A helical protein surface that mixes hydrophobic and charged side chains poses a double problem: a binder must cover the nonpolar groups closely while leaving the charged ones access to water or a partner. The target here is a hemerythrin domain-containing protein from Comamonadaceae, and the binder is a helical miniprotein of 81 residues. All structures and effects described below are predictions, with no binding measurements behind them.

Target sequence: MRPETITELTTEQLQATSDQDLVKHILSRYHAIHREQLPELIRLAQKVESVHASSGNCPHGLADCLQGLAQELDAHMRKEEMVLFPLISRGQGAMAAMPINVMRMEHEDHGAELQRLAALTHDITTPEGACTTWRKLYQGLREFRDDLLAHIDTENNILFERFAPTH

Starting binder sequence: SESKKMKAFLKMINKLYKRFEEAIKSGKSSKSELKKDLKENFDLFFKFAELQFPPEEAKKFKKELRKAKKEVEKLIAKLKQ

Computed backbone of the complex, before any changes:
């Protein structure tokens, strides 16, 4: 469950922000949050897979899936943090088309990984009678999925669109 | 798709060169502003190459970036501003 101090901004509010403020929002609301979410989810997934290995509902392979996604997402976010966001913050976003295209392609890969996660977990549906750890894992997975989808949407459809070629 | 990303990077280097060429021809930026912008942009793209590609490929792209940077430096040096 997210802390009450997280403030959700509307699409309209995000569209009205400066490039610098939108970048700051993405860093604090998504990049930092994902780095906090994923280690705990991996730990919980490992525990659930170990303790409940015999269950027909056991999400075998989930921890490995999350570990792979964590590595790819961190590498992705570092390229944004060290190159793309500095370009945008300096008013040079028009020159960032190729890095933006790479980020959009990687966002598609992240979406595919969320589909794999959904397949392993029956659309992140908590099994009937699941223990507290299992329930906590799946609640956290749904929060992470929703956060990652909002993160991708904010970048693709708000931030990056500011620098897209005319259609 | 790694080959496609490499081709896109080379195309971007050419586009970056052309944007500086046009900025120089426009006369709207001082020599000092052009030098600063050149350094800042190319430094970030050097970093991108390091982060995106394996070391041997990154070395190739950084070589092409240095070549393009030197060509822009020659154009800027001809300005009287």
């Amino acid at each position: 469950m997210r802390p009450e101090t997280i403030t959700e901004l509307t699409t309209e509010q995000l569209q009205a922000t400066s490039d610098q403020d939108l970048v700051k929002h993405i860093l604090s609301r998504y990049h930092a949050i994902h780095r906090e979410q994923l280690p705990e989810l991996i730990r919980l997934a490992q525990k659930v897979e170990s303790v409940h290995a015999s269950s027909g509902n056991c999400p075998h392979g989930l921890a490995d899936c999350l570990q792979g996604l964590a590595q790819e997402l961190d590498a992705h976010m570092r390229k944004e943090e060290m190159v793309l966001f500095p370009l945008i913050s300096r008013g040079q976003g028009a020159m960032a088309a190729m890095p933006i295209n790479v980020m959009r392609m990687e966002h598609e890969d992240h979406g595919a990984e969320l589909q794999r996660l959904a397949a392993l977990t029956h659309d992140i549906t908590t099994p009937e009678g699941a223990c507290t750890t299992w329930r906590k894992l799946y609640q956290g997975l749904r929060e992470f999925r929703d956060d990652l989808l909002a993160h991708i949407d904010t970048e693709n459809n708000i931030l990056f669109e500011r620098f897209a070629p005319t259609h | 798709s790694e080959s496609k990303k490499m081709k896109a990077f080379l195309k971007m280097i050419n586009k970056l060169y052309k944007r500086f060429e046009e900025a120089i021809k426009s006369g709207k930026s001082s020599k000092s502003e052009l030098k600063k912008d050149l350094k800042e942009n190319f430094d970030l793209f050097f970093k991108f190459a390091e982060l995106q590609f394996p070391p041997e490929e990154a070395k190739k792209f950084k070589k092409e970036l240095r070549k393009a940077k030197k060509e822009v430096e020659k154009l800027i040096a001809k300005l009287k501003q």

The binder's first helix lies against target M95 and M98. Its second helix meets the target's nonpolar M82, V83, P86, L87, P99 and V102, along with the polar K79, R90 and Q92. Each variant makes one mutation in the working design, which begins as the starting sequence and is replaced only when a variant improves on it.

## Variant 1: L44->Q

The binder mutation L44->Q is predicted to destabilize the complex greatly. In the second helix, leucine rests against target V83, P86 and L87. Glutamine still reaches V83 and L87 but loses P86. Its amide probably gives up hydrogen bonds to water without finding replacements on this nonpolar patch. Leucine stays.

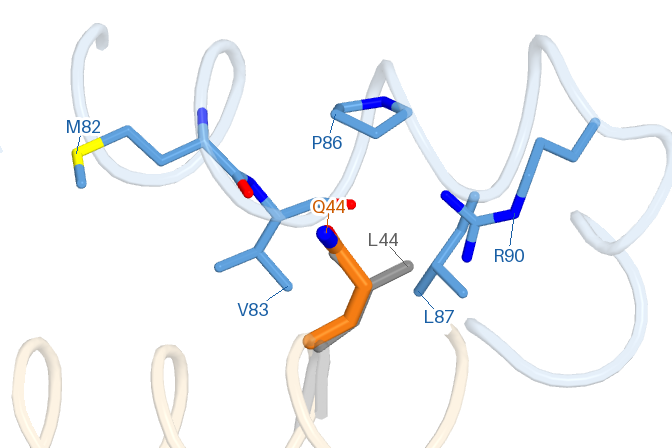
Binder L44->Q is shown with the old side chain in gray, the new one in orange, and target residues, including V83, P86 and L87, in blue. Dashes in these pictures mark polar contacts in a single prediction; the text counts only contacts that most of the models share.

## Variant 2: L16->R

With L16->R, in the binder's first helix, predicted affinity decreases sharply. Leucine lies against target M95, whereas the arginine variant cannot be placed reliably on the target. A long, charged side chain may be hard to accommodate beside the methionine, but there are no dependable contacts to check this against. The mutation is dropped.

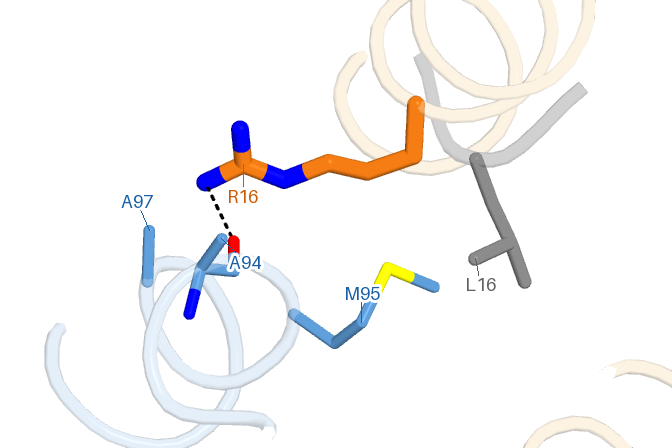
Binder L16->R is shown near target A94, M95 and A97.

## Variant 3: R19->E

Reversing a charge in the first helix with R19->E leaves predicted affinity essentially unchanged. Arginine and glutamate both touch target M95. The contact presumably uses the hydrocarbon stem that the two share, so the sign of the charge matters little. The working design keeps R19.

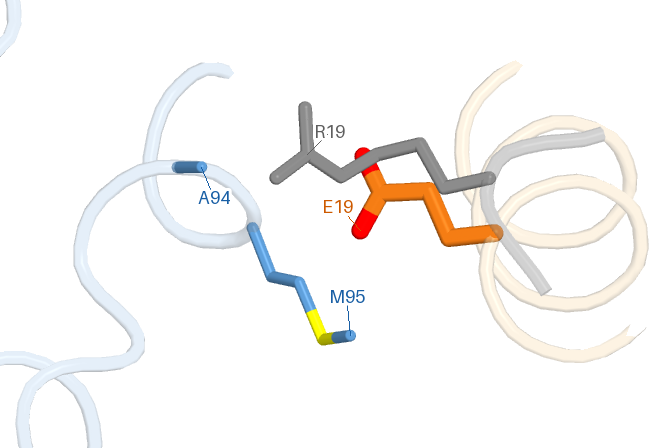
Binder R19->E is shown near target A94 and M95.

## Variant 4: L16->Q

L16->Q is predicted to stabilize the complex. Glutamine preserves leucine's contact with target M95, while binder M12 gains target P99 and binder K15 forms a hydrogen bond to the backbone of target A94. The benefit may come from a small resettling of the first helix. Unlike arginine, glutamine is uncharged and close to leucine in size, which could explain why it fits. This variant becomes the working design.

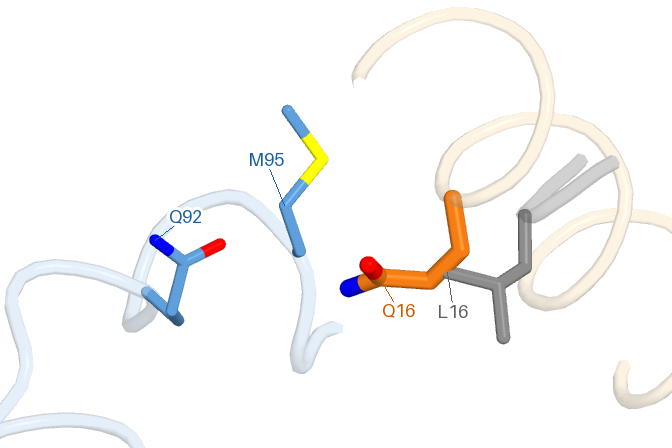
Binder L16->Q is shown with target Q92 and M95.

## Variant 5: F45->L

Predicted affinity decreases with F45->L in the second helix. The phenylalanine ring sits against target L87, which the smaller leucine only grazes. Binder N41 gains contact with target Q92, but the hydrogen bond from binder K15 to target A94 disappears. Hydrophobicity alone seems insufficient here without the reach of the ring, and F45 is retained.

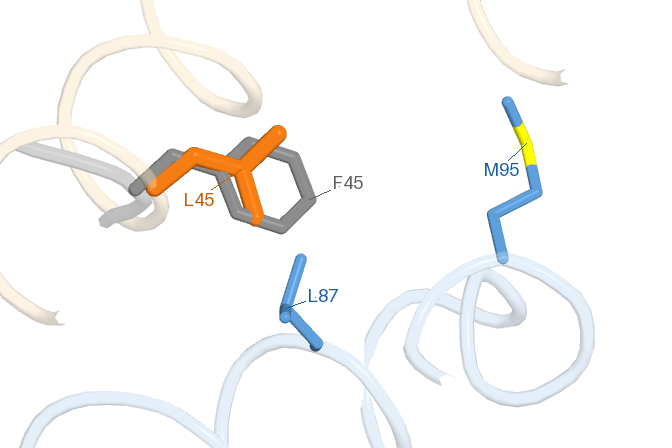
Binder F45->L is shown with target L87 and M95.

## Variant 6: L44->Y

A large destabilization is predicted for L44->Y. Tyrosine touches target V83, P86 and L87, just as leucine does, so its own contacts do not explain the result. Binder N41 gains a hydrogen bond to target R90, but binder M12 loses target P99 and the K15 hydrogen bond breaks. The bulkier ring may keep the neighboring helix from seating properly. The variant is set aside.

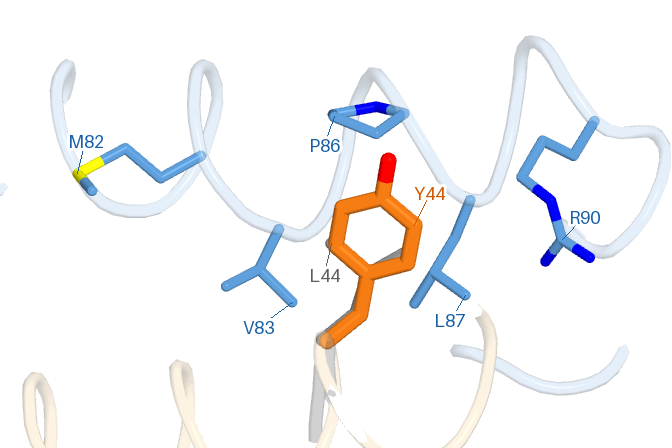
Binder L44->Y is shown with target M82, V83, P86, L87 and R90.

## Variant 7: L44->M

L44->M is also predicted to destabilize the complex severely. Methionine keeps target V83 and L87 but trades P86 for P99, and the binder moves on the target. Binder K5 gains target V102 and a salt bridge to E106, while binder M12, K15 and R19 each lose an interaction. Taken with the glutamine and tyrosine results, this suggests that the site selects for leucine's compact, branched shape as well as its nonpolar character. L44 remains.

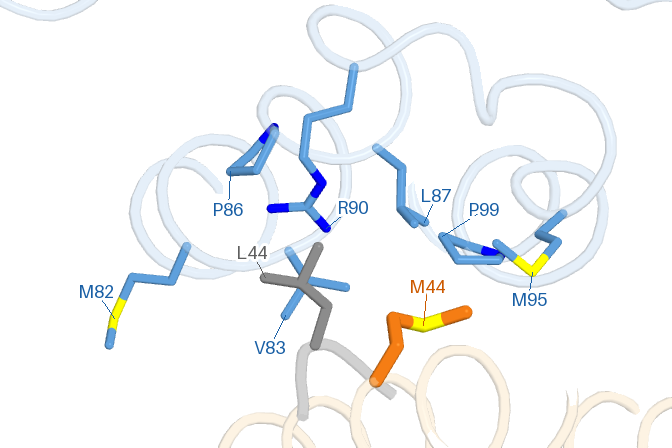
Binder L44->M is shown with target residues including V83, P86, L87 and P99.

## Variant 8: F9->K

F9->K, in the first helix, makes no appreciable difference to predicted affinity. Phenylalanine contacts target M98, and lysine contacts both M98 and V102, probably through its methylene chain with the charge left in water. Nearby changes may offset one another: binder M12 exchanges target P99 for N101, and binder D37 gains a hydrogen bond to target Q92 as K15 loses its own. The working design keeps F9.

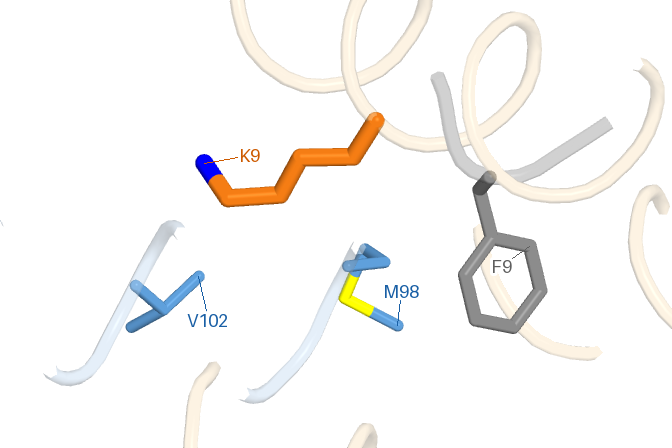
Binder F9->K is shown with target M98 and V102.

## Variant 9: F45->I

With F45->I, the predicted loss of affinity is large. Isoleucine gives up phenylalanine's contact with target L87 and merely brushes M95. Binder F48 picks up target K79 and M103, but binder D37 loses its salt bridge to target R90, and the first helix loses interactions too. Like leucine, isoleucine appears too short, and its branch next to the backbone may suit the helix less well. It is not adopted.

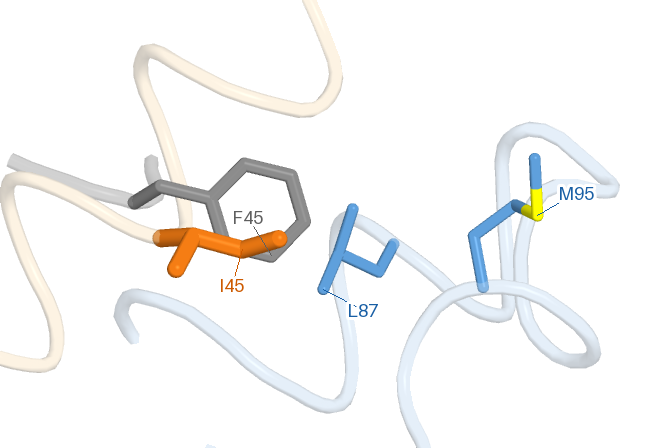
Binder F45->I is shown with target L87 and M95.

## Variant 10: K15->M

Predicted affinity holds about steady with K15->M. Lysine touches target M95 and donates a hydrogen bond to the backbone of A94, whereas methionine keeps only the M95 contact. The bond therefore seems to be worth little, as is common where water can supply a substitute. This also cautions against using it to explain the earlier gains and losses. K15 is left in place.

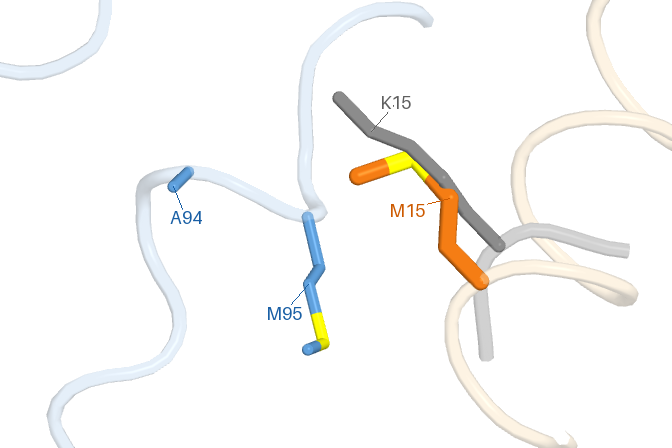
Binder K15->M is shown with target A94 and M95.

## Variant 11: K5->F

Near the start of the first helix, K5->F increases predicted affinity. Lysine makes only glancing contact with target M98, while phenylalanine settles against M98 and V102. Binder A8 gains target M98, F9 gains P99, and M12 trades P99 for M95, although the K15 hydrogen bond and the R19 contact with M95 are lost. The ring probably extends the buried nonpolar surface along the helix. The working design now carries both F5 and Q16.

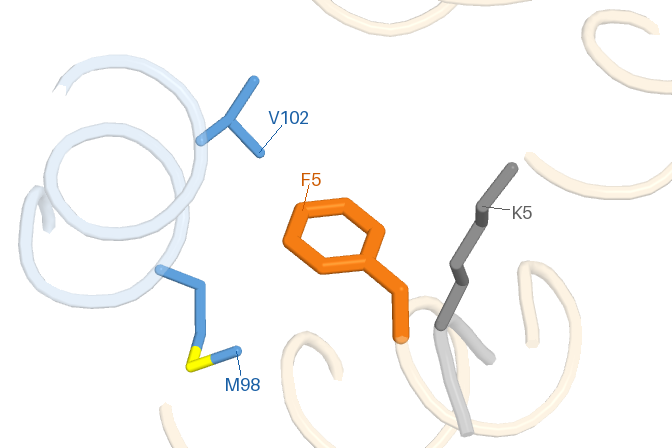
Binder K5->F is shown with target M98 and V102.

## Variant 12: F45->L with F5 present

In the new background, F45->L is predicted to destabilize the complex strongly. Phenylalanine now contacts target L87 and M95, but leucine only skims these and P99. Binder F5 slips from target M98 to M105, F9 loses P99, and Q16 loses A94, while F48 gains M98 and M103. The ring at position 45 may thus help to hold the first helix in register, and it is kept.

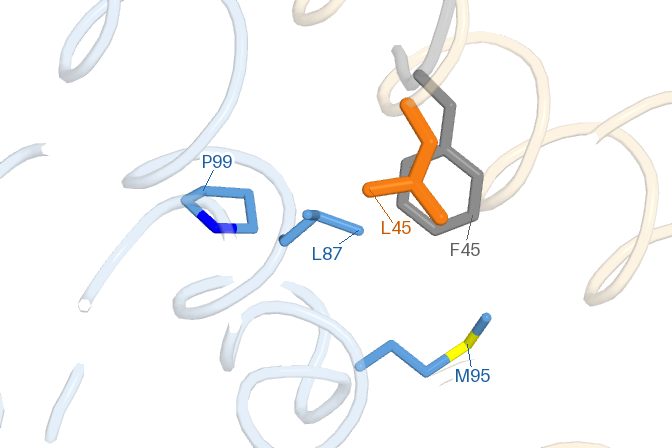
Binder F45->L is shown with target L87, M95 and P99.

## Variant 13: L51->K

Predicted affinity falls steeply with L51->K. Toward the end of the second helix, leucine lies against target K79 and M82, and the lysine variant yields no trustworthy bound structure. Placing a positive charge near target R78 and K79 while removing a hydrophobic contact is a plausible cause, though an unconfirmed one. The working design is unchanged.

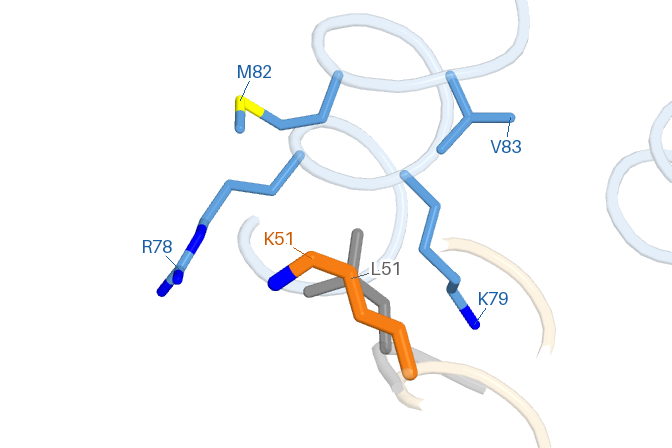
Binder L51->K is shown near target R78, K79, M82 and V83.

## Variant 14: L51->W

L51->W brings a large decrease in predicted affinity. Tryptophan retains leucine's partners, target K79 and M82, so the local contacts offer no explanation. Farther away, binder F5 moves from target M98 to M105, F9 loses P99, and M12 loses A97, while R19 gains a hydrogen bond to Q92. The broad indole may disturb the fit across the interface. L51 stays.

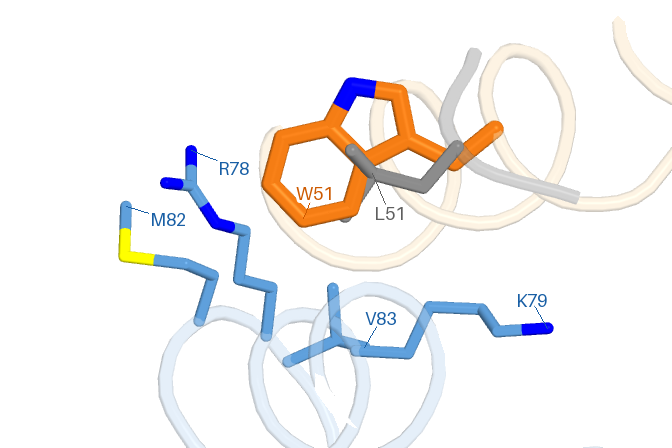
Binder L51->W is shown with target R78, K79, M82 and V83.

## Variant 15: Q52->Y

Q52->Y is predicted to destabilize the complex. Glutamine, in the second helix, forms a hydrogen bond with target K79. Tyrosine bonds to the K79 backbone and spreads across K79, V83, M98, P99, V102 and M103, but the binder is repositioned. Binder F48 and F53 take up target M98 as A8 and F9 lose it, and F5 loses V102. Tyrosine apparently wins its contacts at the expense of the first helix, and Q52 is retained.

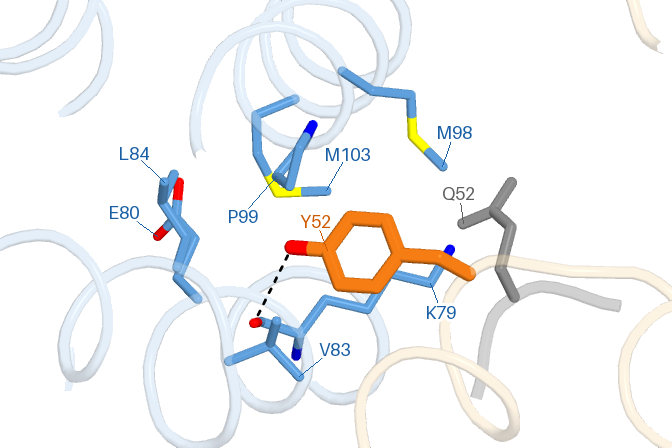
Binder Q52->Y is shown with target residues including K79, V83, M98, P99 and M103.

## Variant 16: F61->A

F61->A has little net effect on predicted affinity. The position lies in the binder's third helix, where neither side chain makes lasting contact with the target. Some contacts rearrange, with binder F5 and F48 gaining and F9 and M12 losing. The result does not establish whether the binder would fold as well without the ring, and F61 is kept.

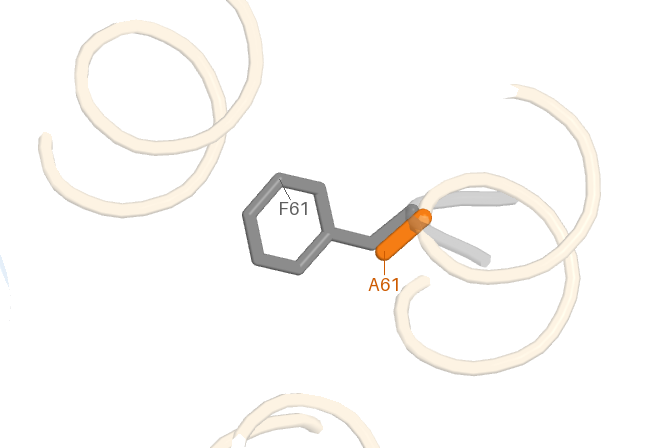
Binder F61->A is shown, with no target residue close enough to be drawn.

## The resulting design

The best design carries L16->Q and K5->F. Its predicted affinity is much higher than that of the starting binder, and its interface is modelled with confidence.

Final binder sequence: SESKFMKAFLKMINKQYKRFEEAIKSGKSSKSELKKDLKENFDLFFKFAELQFPPEEAKKFKKELRKAKKEVEKLIAKLKQ

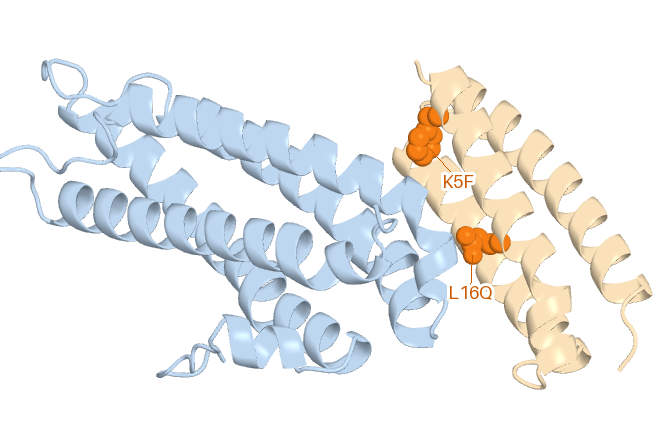
The whole final complex is shown with the target in pale blue, the binder in pale orange, and the side chains that differ from the start as orange spheres.

## What the target asks of a binder

The predictions favor a closely fitted hydrophobic core on the binder's second helix: leucine at 44 against target V83, P86 and L87, phenylalanine at 45 against L87 and M95, and leucine at 51 against K79 and M82. Glutamine at 52, hydrogen bonded to target K79, is preferred to tyrosine. Binder F48 covers target V83, P99 and V102, and binder D37, E40 and N41 supply polar partners for target R90 and Q92, although these positions are not tested by mutation.

On the first helix, the predictions favor phenylalanine at 5 over target M98 and V102, and a neutral glutamine at 16 beside target A94 and M95. Binder positions 9, 15 and 19 tolerate the substitutions tried, as does 61, away from the interface.

The changes they disfavor are positive charge at 16 or 51, a smaller aliphatic side chain at 45, a polar or differently shaped one at 44, and a bulky ring at 44, 51 or 52. On this surface, added contacts are expected to help only when the rest of the binder stays well seated.